# Minibinder variants against an Echinicola response regulator

The target is a response regulator from Echinicola, possibly a single domain of it.

Target sequence: MSKVVILEKDFDLADNIKEILSYKNYEVCSIGSGINSKALVNRFSPSFVILGTRLNGGKDGIETARDIRKDYSCPLLFLSTNENSESIRKLIKRIPNSFILQKPFSIKSLHLAVDQVLSPKQ

Starting binder: MVKVKIKSKREVEFELPGEGIDNIRFDTEEDALRLVRETAKAKTQEEFGDIFIDVVIEIAREAAQQ

Modelled complex:
Amino acid sequence: MSKVVILEKDFDLADNIKEILSYKNYEVCSIGSGINSKALVNRFSPSFVILGTRLNGGKDGIETARDIRKDYSCPLLFLSTNENSESIRKLIKRIPNSFILQKPFSIKSLHLAVDQVLSPKQ
Amino acid sequence: MVKVKIKSKREVEFELPGEGIDNIRFDTEEDALRLVRETAKAKTQEEFGDIFIDVVIEIAREAAQQ
Repeated sequence: MSKVVILEKDFDLADNIKEILSYKNYEVCSIGSGINSKALVNRFSPSFVILGTRLNGGKDGIETARDIRKDYSCPLLFLSTNENSESIRKLIKRIPNSFILQKPFSIKSLHLAVDQVLSPKQ
Repeated sequence: MVKVKIKSKREVEFELPGEGIDNIRFDTEEDALRLVRETAKAKTQEEFGDIFIDVVIEIAREAAQQ
């Protein structure tokens, strides 16, 4: 069974994503902050991570992604808004094996993004 | 010491000295209470983190098996 970690402080959104992915037999862990995220990724061993750009606690999503990337190469799917600055999008592009899904998104858009994230790379 | 607060039936907030505040929401009140009960056994912040991750993972695996 494929595994996914969701790091997102908007719990209604996280619950929706969790429900959608559970229908496709994903094991899903969801938490609102980046504080324990590296330990969670290490011990859960997800196929990919979905993360918001702003999280609860002392870290943001970009900082959290950089911490994860230090030890893990799994794909990272960022959830961004139209209101995210160009600088935030540039920072995400500098993180290897990272992807962006823009909010608001449909169930179809989520599945397409996950397919892209899990596709073999050149 | 870690401060833990139930924010709602399904939401738990905890404050980690030197690191900040973290939040988690579960599908059920029973799962949220389980996290609080199990993490109350921790005697150090390191032990809290270990128990927290174990419980979160166990709950996710149980939910996927239903």

Every structure and binding outcome described here is a computed prediction, not a measurement.

## The binder's strands and their surroundings

The starting binder serves as the template until a variant outranks it. Its loop residue Arg10, which forms a salt bridge with target Asp15, is changed by p.Arg10Asn. The variant ranks about the same. Asn10 finds no lasting partner, so this salt bridge seems dispensable.

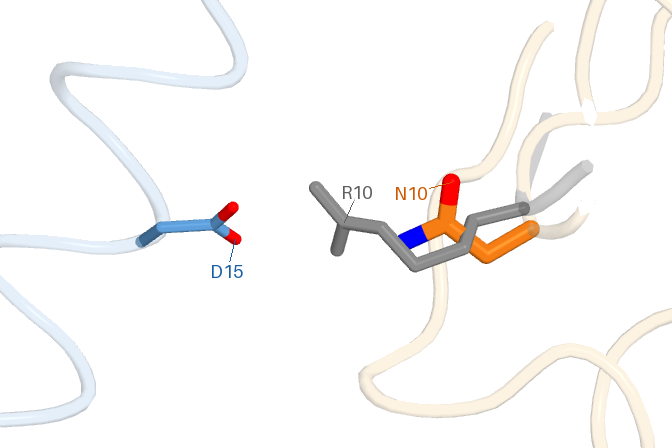
The p.Arg10Asn change near target Asp15, with the old side chain in gray, the new one in orange and target residues in blue. Only one of the repeated predictions is pictured each time, with dashes for its possible hydrogen bonds; the description keeps to bonds found in a majority of the models.

The next variant combines p.Ile21Phe, p.Asp22Glu and p.Ala60Asn. On the binder's third strand, Ile21 makes a backbone hydrogen bond with target Gly57 and Asp22 bonds to target Ser33, while Ala60 in the second helix rests on target Cys29. By the model, this variant is far less likely to bind. It has no reliable placement on the target, and no single change can be blamed.

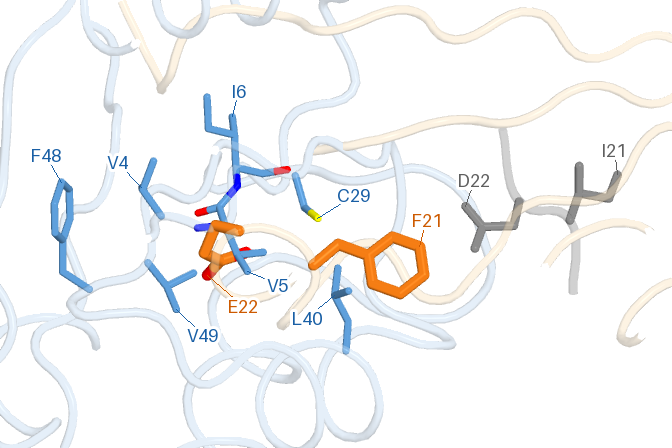
The p.Asp22Glu and p.Ile21Phe changes, overlaid on the template's pose, with target Val4, Val5, Ile6, Cys29, Leu40, Phe48 and Val49.

Binder Glu19, also on the third strand, only grazes target Ile35. With p.Glu19Ser, the ranking is essentially unchanged. Serine brushes target Ile35 and Gly57, suggesting a peripheral position where charge matters little.

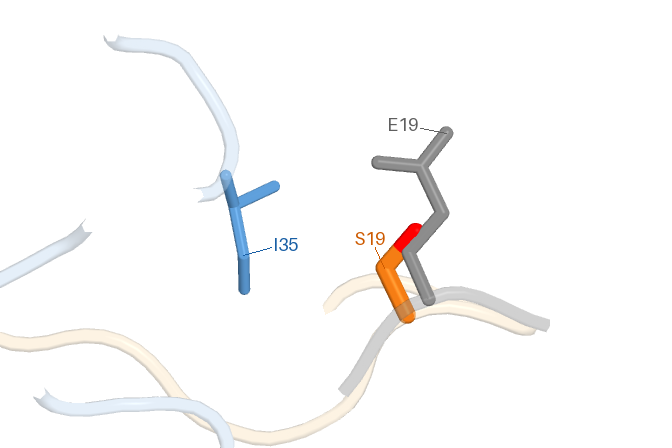
The p.Glu19Ser change beside target Ile35.

At the same position, p.Glu19Asp shortens the side chain that grazes Ile35 but keeps its charge. This is expected neither to help nor to hurt. Asp19 has no steady contact, and the bond between binder Ile21 and target Gly57 disappears, so neither interaction looks essential.

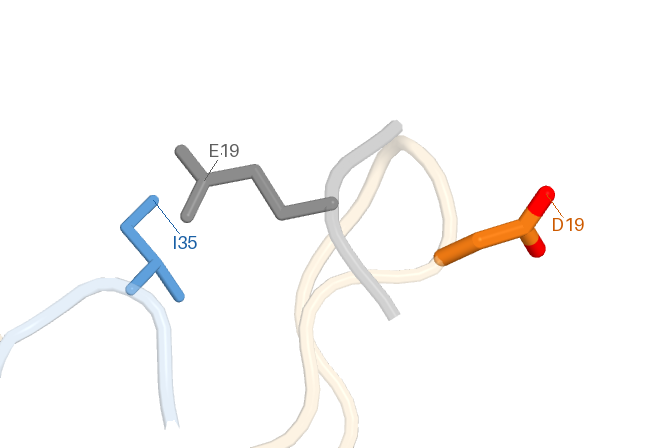
The p.Glu19Asp change near target Ile35.

Another variant pairs p.Glu19Tyr and p.Ile21Ser, at the residues facing target Ile35 and Gly57, with p.Ile57Tyr. Binder Ile57 lies in the second helix against target Leu40, Arg43 and Phe44. The combination ranks worse, and its pose is uncertain. Tyrosine might crowd that helical patch, but the other changes could equally be responsible.

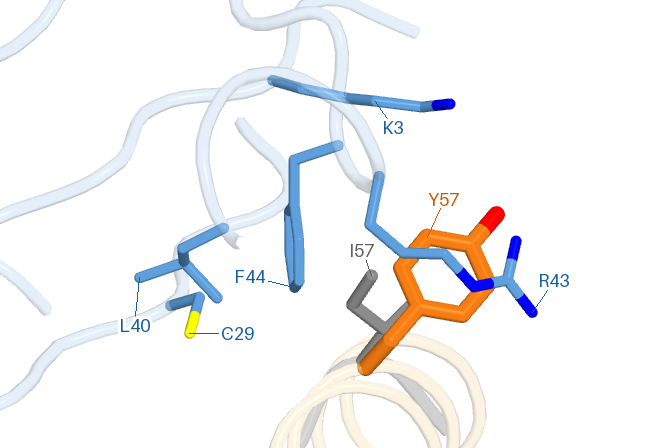
The p.Ile57Tyr change with target Lys3, Cys29, Leu40, Arg43 and Phe44.

Binder Arg25, on the third strand, lies against target Phe11, hydrogen-bonds to its backbone and forms salt bridges with target Asp12 and Asp15. The change p.Arg25Lys is expected to hurt. Lysine keeps the packing and salt bridges but loses the hydrogen bond, so positive charge alone apparently cannot stand in for arginine.

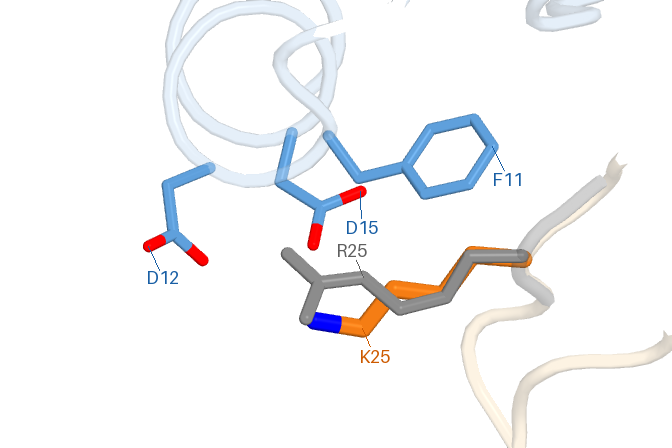
The p.Arg25Lys change with target Phe11, Asp12 and Asp15.

With p.Arg25Met, an uncharged side chain faces the same aromatic and acidic patch. The model finds this variant about as likely to bind as the template. Methionine keeps only the Phe11 packing, so the missing hydrogen bond cannot by itself explain lysine's result. A long side chain lying well against the ring may matter more, though the contacts do not settle this.

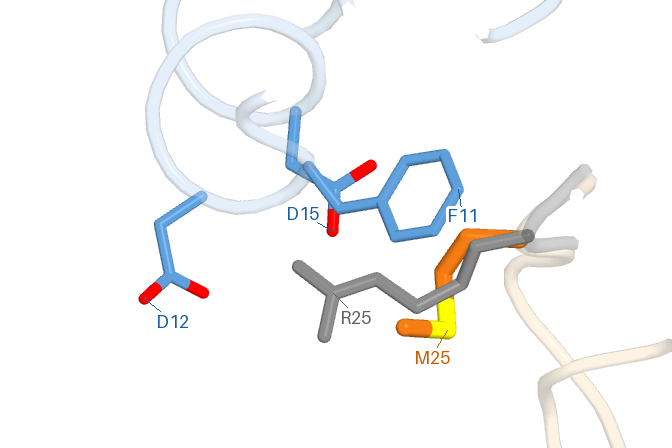
The p.Arg25Met change with target Phe11, Asp12 and Asp15.

## The second helix and the flanking strands

The changes p.Asp50Glu, p.Val56Ser and p.Ala64Ser all fall in the binder's second helix. Asp50 skims target Arg43, Val56 packs against target Cys29, and Ala64 meets target Met1 and Glu27. The variant ranks far worse and finds no dependable pose. Putting polar serines at nonpolar packing positions is a plausible cause, although no change is tested alone.

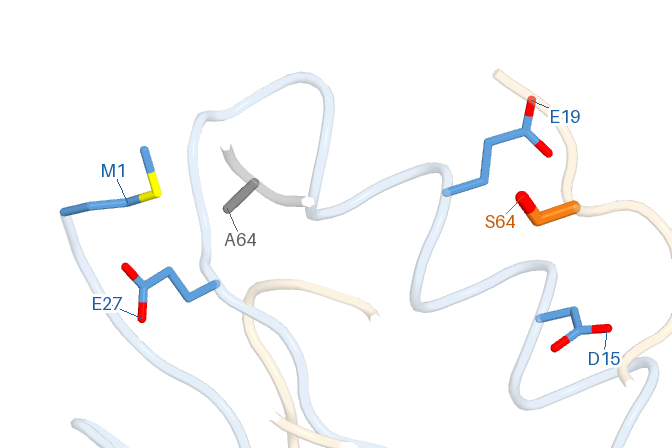
The p.Ala64Ser change, overlaid on the template's pose, with target Met1, Asp15, Glu19 and Glu27.

On the binder's second strand, Glu11 leans against target Phe11, and p.Glu11Gly removes its side chain. Binding becomes less likely, by the model. Binder Glu13 takes over at the ring, while binder Leu16, Ile21 and Asp22 lose contacts. Glycine may loosen the strand as well as giving up packing surface.

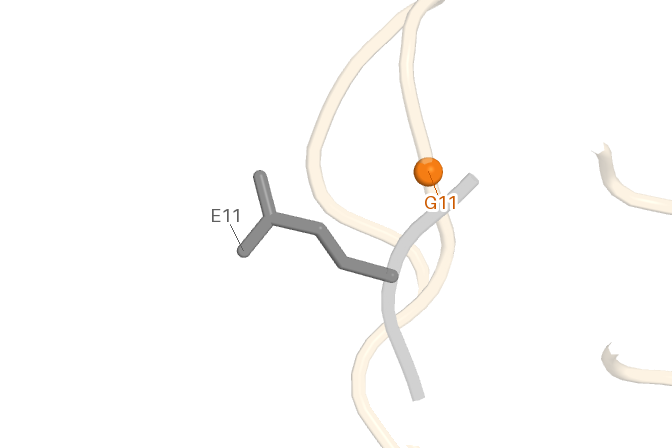
The p.Glu11Gly change, with the old binder overlaid on the new pose and no target residue near enough to draw.

Back in the helix, p.Val56Ile enlarges the binder residue that touches target Cys29. The variant ranks better and becomes the template. Ile56 now packs against target Leu40, while binder Ala60 eases away from Cys29. The extra carbon probably lets it reach further into the hydrophobic patch.

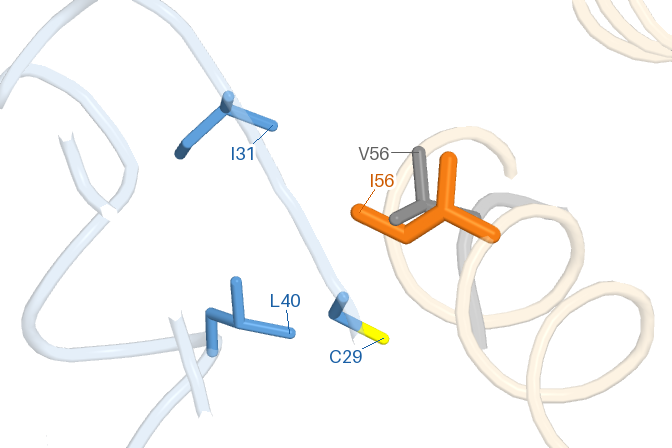
The p.Val56Ile change with target Cys29, Ile31 and Leu40.

In this template, binder Asp22 hydrogen-bonds to target Ser33 and Asn36. Replacing it through p.Asp22Leu is expected to help, and the change is carried forward. Leucine only lightly touches target Ile31, Ser33, Ile35 and Asn36, so the contacts explain little. Between these isoleucines, aspartate's hydrogen bonds may not have repaid the cost of taking its charge out of water.

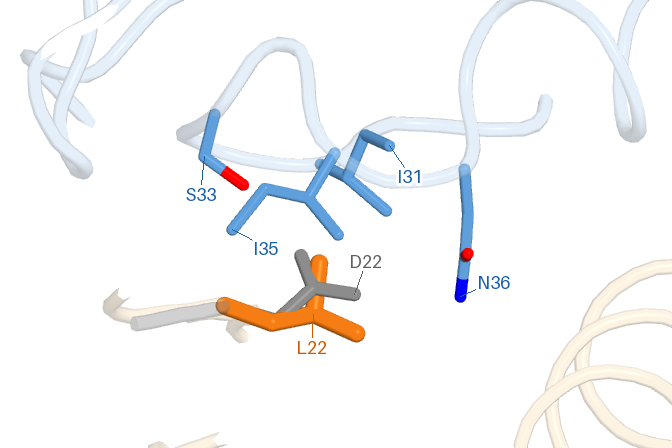
The p.Asp22Leu change with target Ile31, Ser33, Ile35 and Asn36.

The next variant carries p.Ile21Phe, p.Ile57Val and p.Arg61Glu. Binder Ile21 now bonds through its backbone to target Ser33, Ile57 covers target Leu40, Arg43 and Phe44, and Arg61 grazes target Glu27. The ranking holds roughly level, so the template stays. Phe21 adds packing against target Gly57, Val57 loses Leu40, and Glu61 pairs with Arg43 but sits near the like-charged Glu27. Gains and losses may cancel.

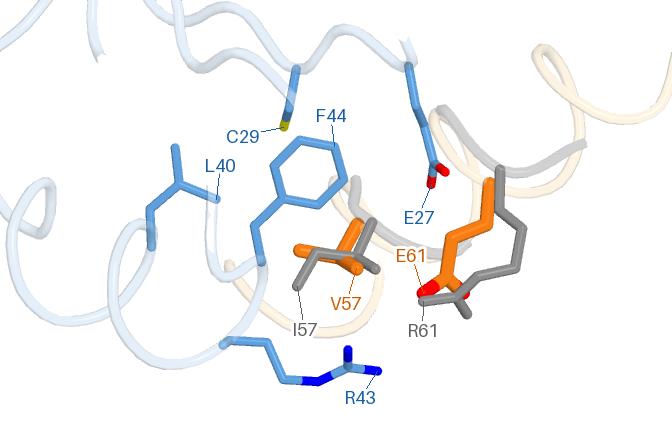
The p.Ile57Val and p.Arg61Glu changes with target Glu27, Cys29, Leu40, Arg43 and Phe44.

## Around target Phe11 and Asn36

Together, p.Arg10His, p.Glu11Ile and p.Arg25Ile alter the binder residues around target Phe11. Arg10 brushes target Asp15, Glu11 touches the ring, and Arg25 engages both, along with target Asp12. The model makes this variant far less likely to bind. His10 has no stable contact, and both isoleucines touch Phe11, with Ile25 also against Asp15. Since methionine tolerates losing the salt bridges, short, branched side chains may fit poorly here, but the individual effects are unresolved.

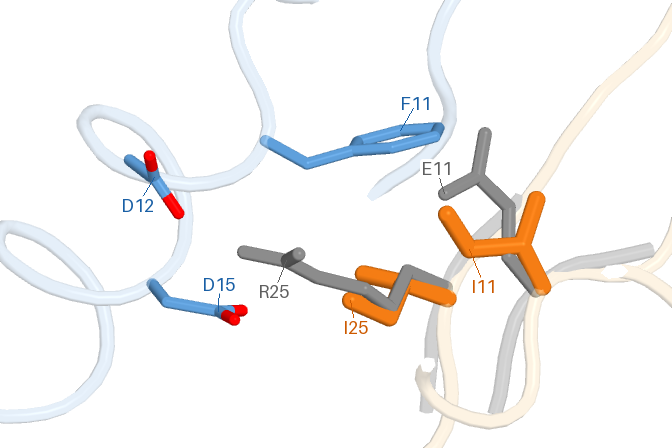
The p.Arg25Ile and p.Glu11Ile changes with target Phe11, Asp12 and Asp15.

Binder Phe52, in the second helix, packs against target Ile31. Trimming it with p.Phe52Ala yields a variant that ranks worse. Alanine no longer reaches the target, and binder Ile56 shifts from target Leu40 to Cys29. The ring probably fills space and supports the neighboring packing.

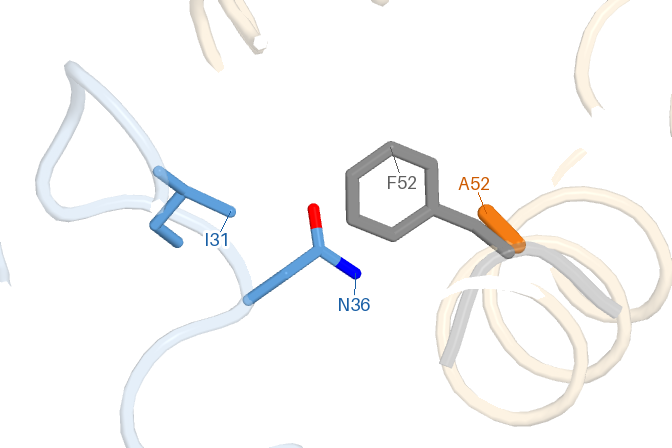
The p.Phe52Ala change with target Ile31 and Asn36.

A further variant combines p.Leu16Tyr on the second strand with p.Gly49Leu and p.Ala63Glu in the second helix. Binder Leu16 and Gly49 scarcely touch target Ile35 and Asn36, respectively, and Ala63 has no steady partner. This variant is more likely to bind, by the model, and becomes the template. Tyr16 packs against Ile35 and hydrogen-bonds to Asn36, Leu49 covers target Asn36 and Ala39, and Glu63 forms a salt bridge with target Lys18. Binder Leu22 also settles in more closely, though Phe52 leaves target Ile31. The broader interface plausibly explains the gain, which belongs to the changes as a group.

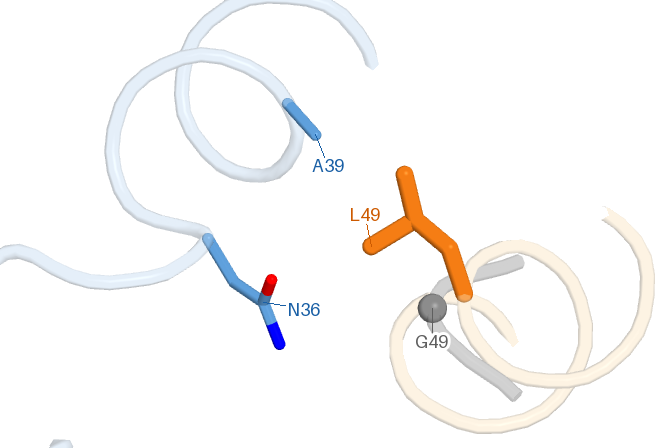
The p.Gly49Leu change with target Asn36 and Ala39.

## Facing the target's Ala39–Phe44 helix

Next come p.Arg25Phe, p.Ile53Val and p.Ala60Phe. Binder Arg25 holds the Phe11 patch, Ile53 packs against target Ala39, Leu40 and Arg43, and Ala60 skims target Glu27, Val28, Cys29 and Phe44. The set is expected to hurt greatly. Val53 keeps its partners, Phe25 retains only target Phe11, and Phe60 presses on target Lys18, Cys29 and Ser30. Binder Glu11, Leu22 and Asn23 lose packing, so the bulky rings may displace the strands, though neither is tested alone.

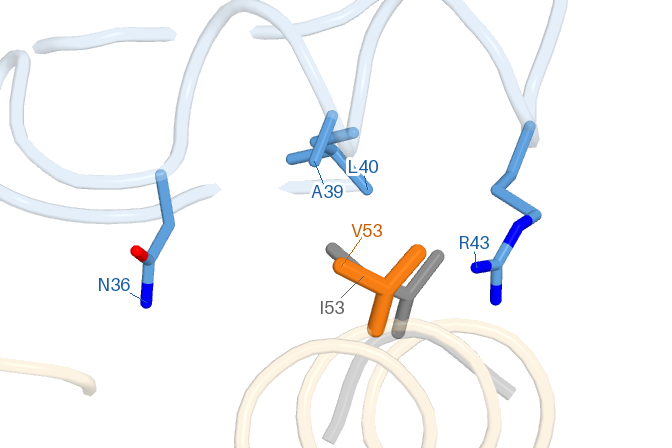
The p.Ile53Val change with target Asn36, Ala39, Leu40 and Arg43.

The change p.Leu49Ala shortens the binder side chain covering target Asn36 and Ala39. It ranks worse than the template. Alanine merely grazes Asn36, which suggests that leucine's reach contributes in its own right.

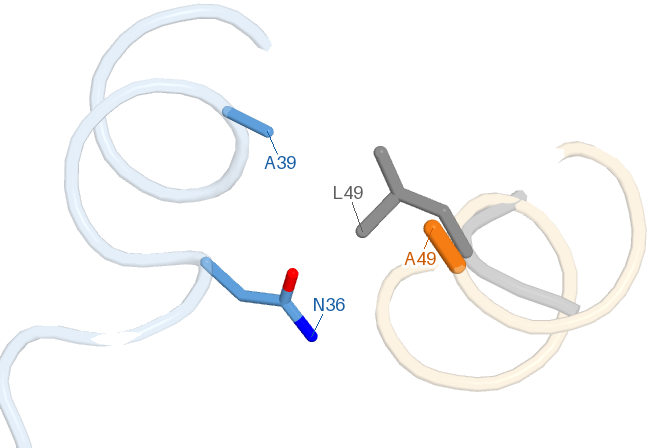
The p.Leu49Ala change with target Asn36 and Ala39.

Binder Asp54 forms a salt bridge with target Arg43, and p.Asp54Glu lengthens it. The predicted likelihood of binding is about the same, and the template is retained. Glu54 makes no persistent contact, so this bridge also appears optional.

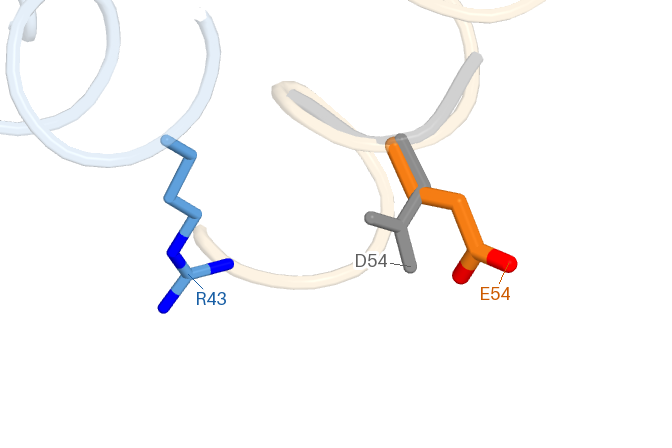
The p.Asp54Glu change near target Arg43.

## What the target wants from a binder

The best design carries p.Leu16Tyr, p.Asp22Leu, p.Gly49Leu, p.Val56Ile and p.Ala63Glu. It ranks far better than the start and has a confidently predicted interface.

Final binder: MVKVKIKSKREVEFEYPGEGILNIRFDTEEDALRLVRETAKAKTQEEFLDIFIDVIIEIAREEAQQ

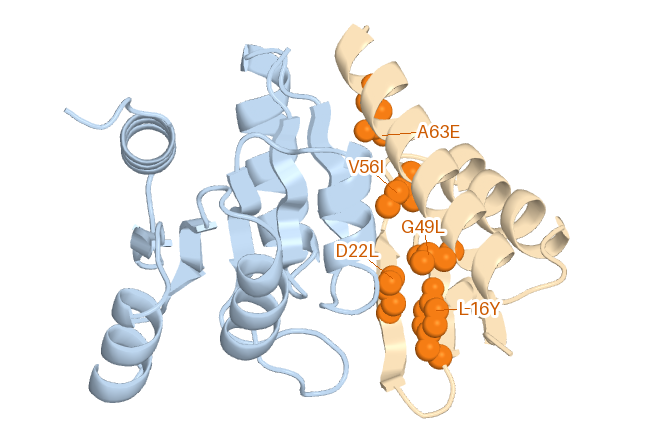
The final complex, with the target in pale blue, the binder in pale orange and side chains that differ from the start as orange spheres.

The predictions favor nonpolar coverage of the target from Ile31 to Phe44. In the binder's helix, that means leucine at 49, a large ring at 52 and isoleucine at 56, alongside Ile53 and Ile57, which pack against the target but are never changed alone. On the strands, leucine is preferred over aspartate at 22, next to the backbone bond between binder Asn23 and target Gly32. Target Phe11 is best met by a side chain at binder position 11 and by arginine or methionine at 25. Binder Tyr16 and Glu63 suit their partners chemically, but their separate value is unknown.

The salt bridges from binder positions 10 and 54 appear to count for little, and position 19 accepts small polar residues. The predictions disfavor glycine at 11, lysine at 25 and alanine at 49 or 52. Combinations that put polar residues on the helix's packing face, or bulky rings at 25 and 60, also rank poorly.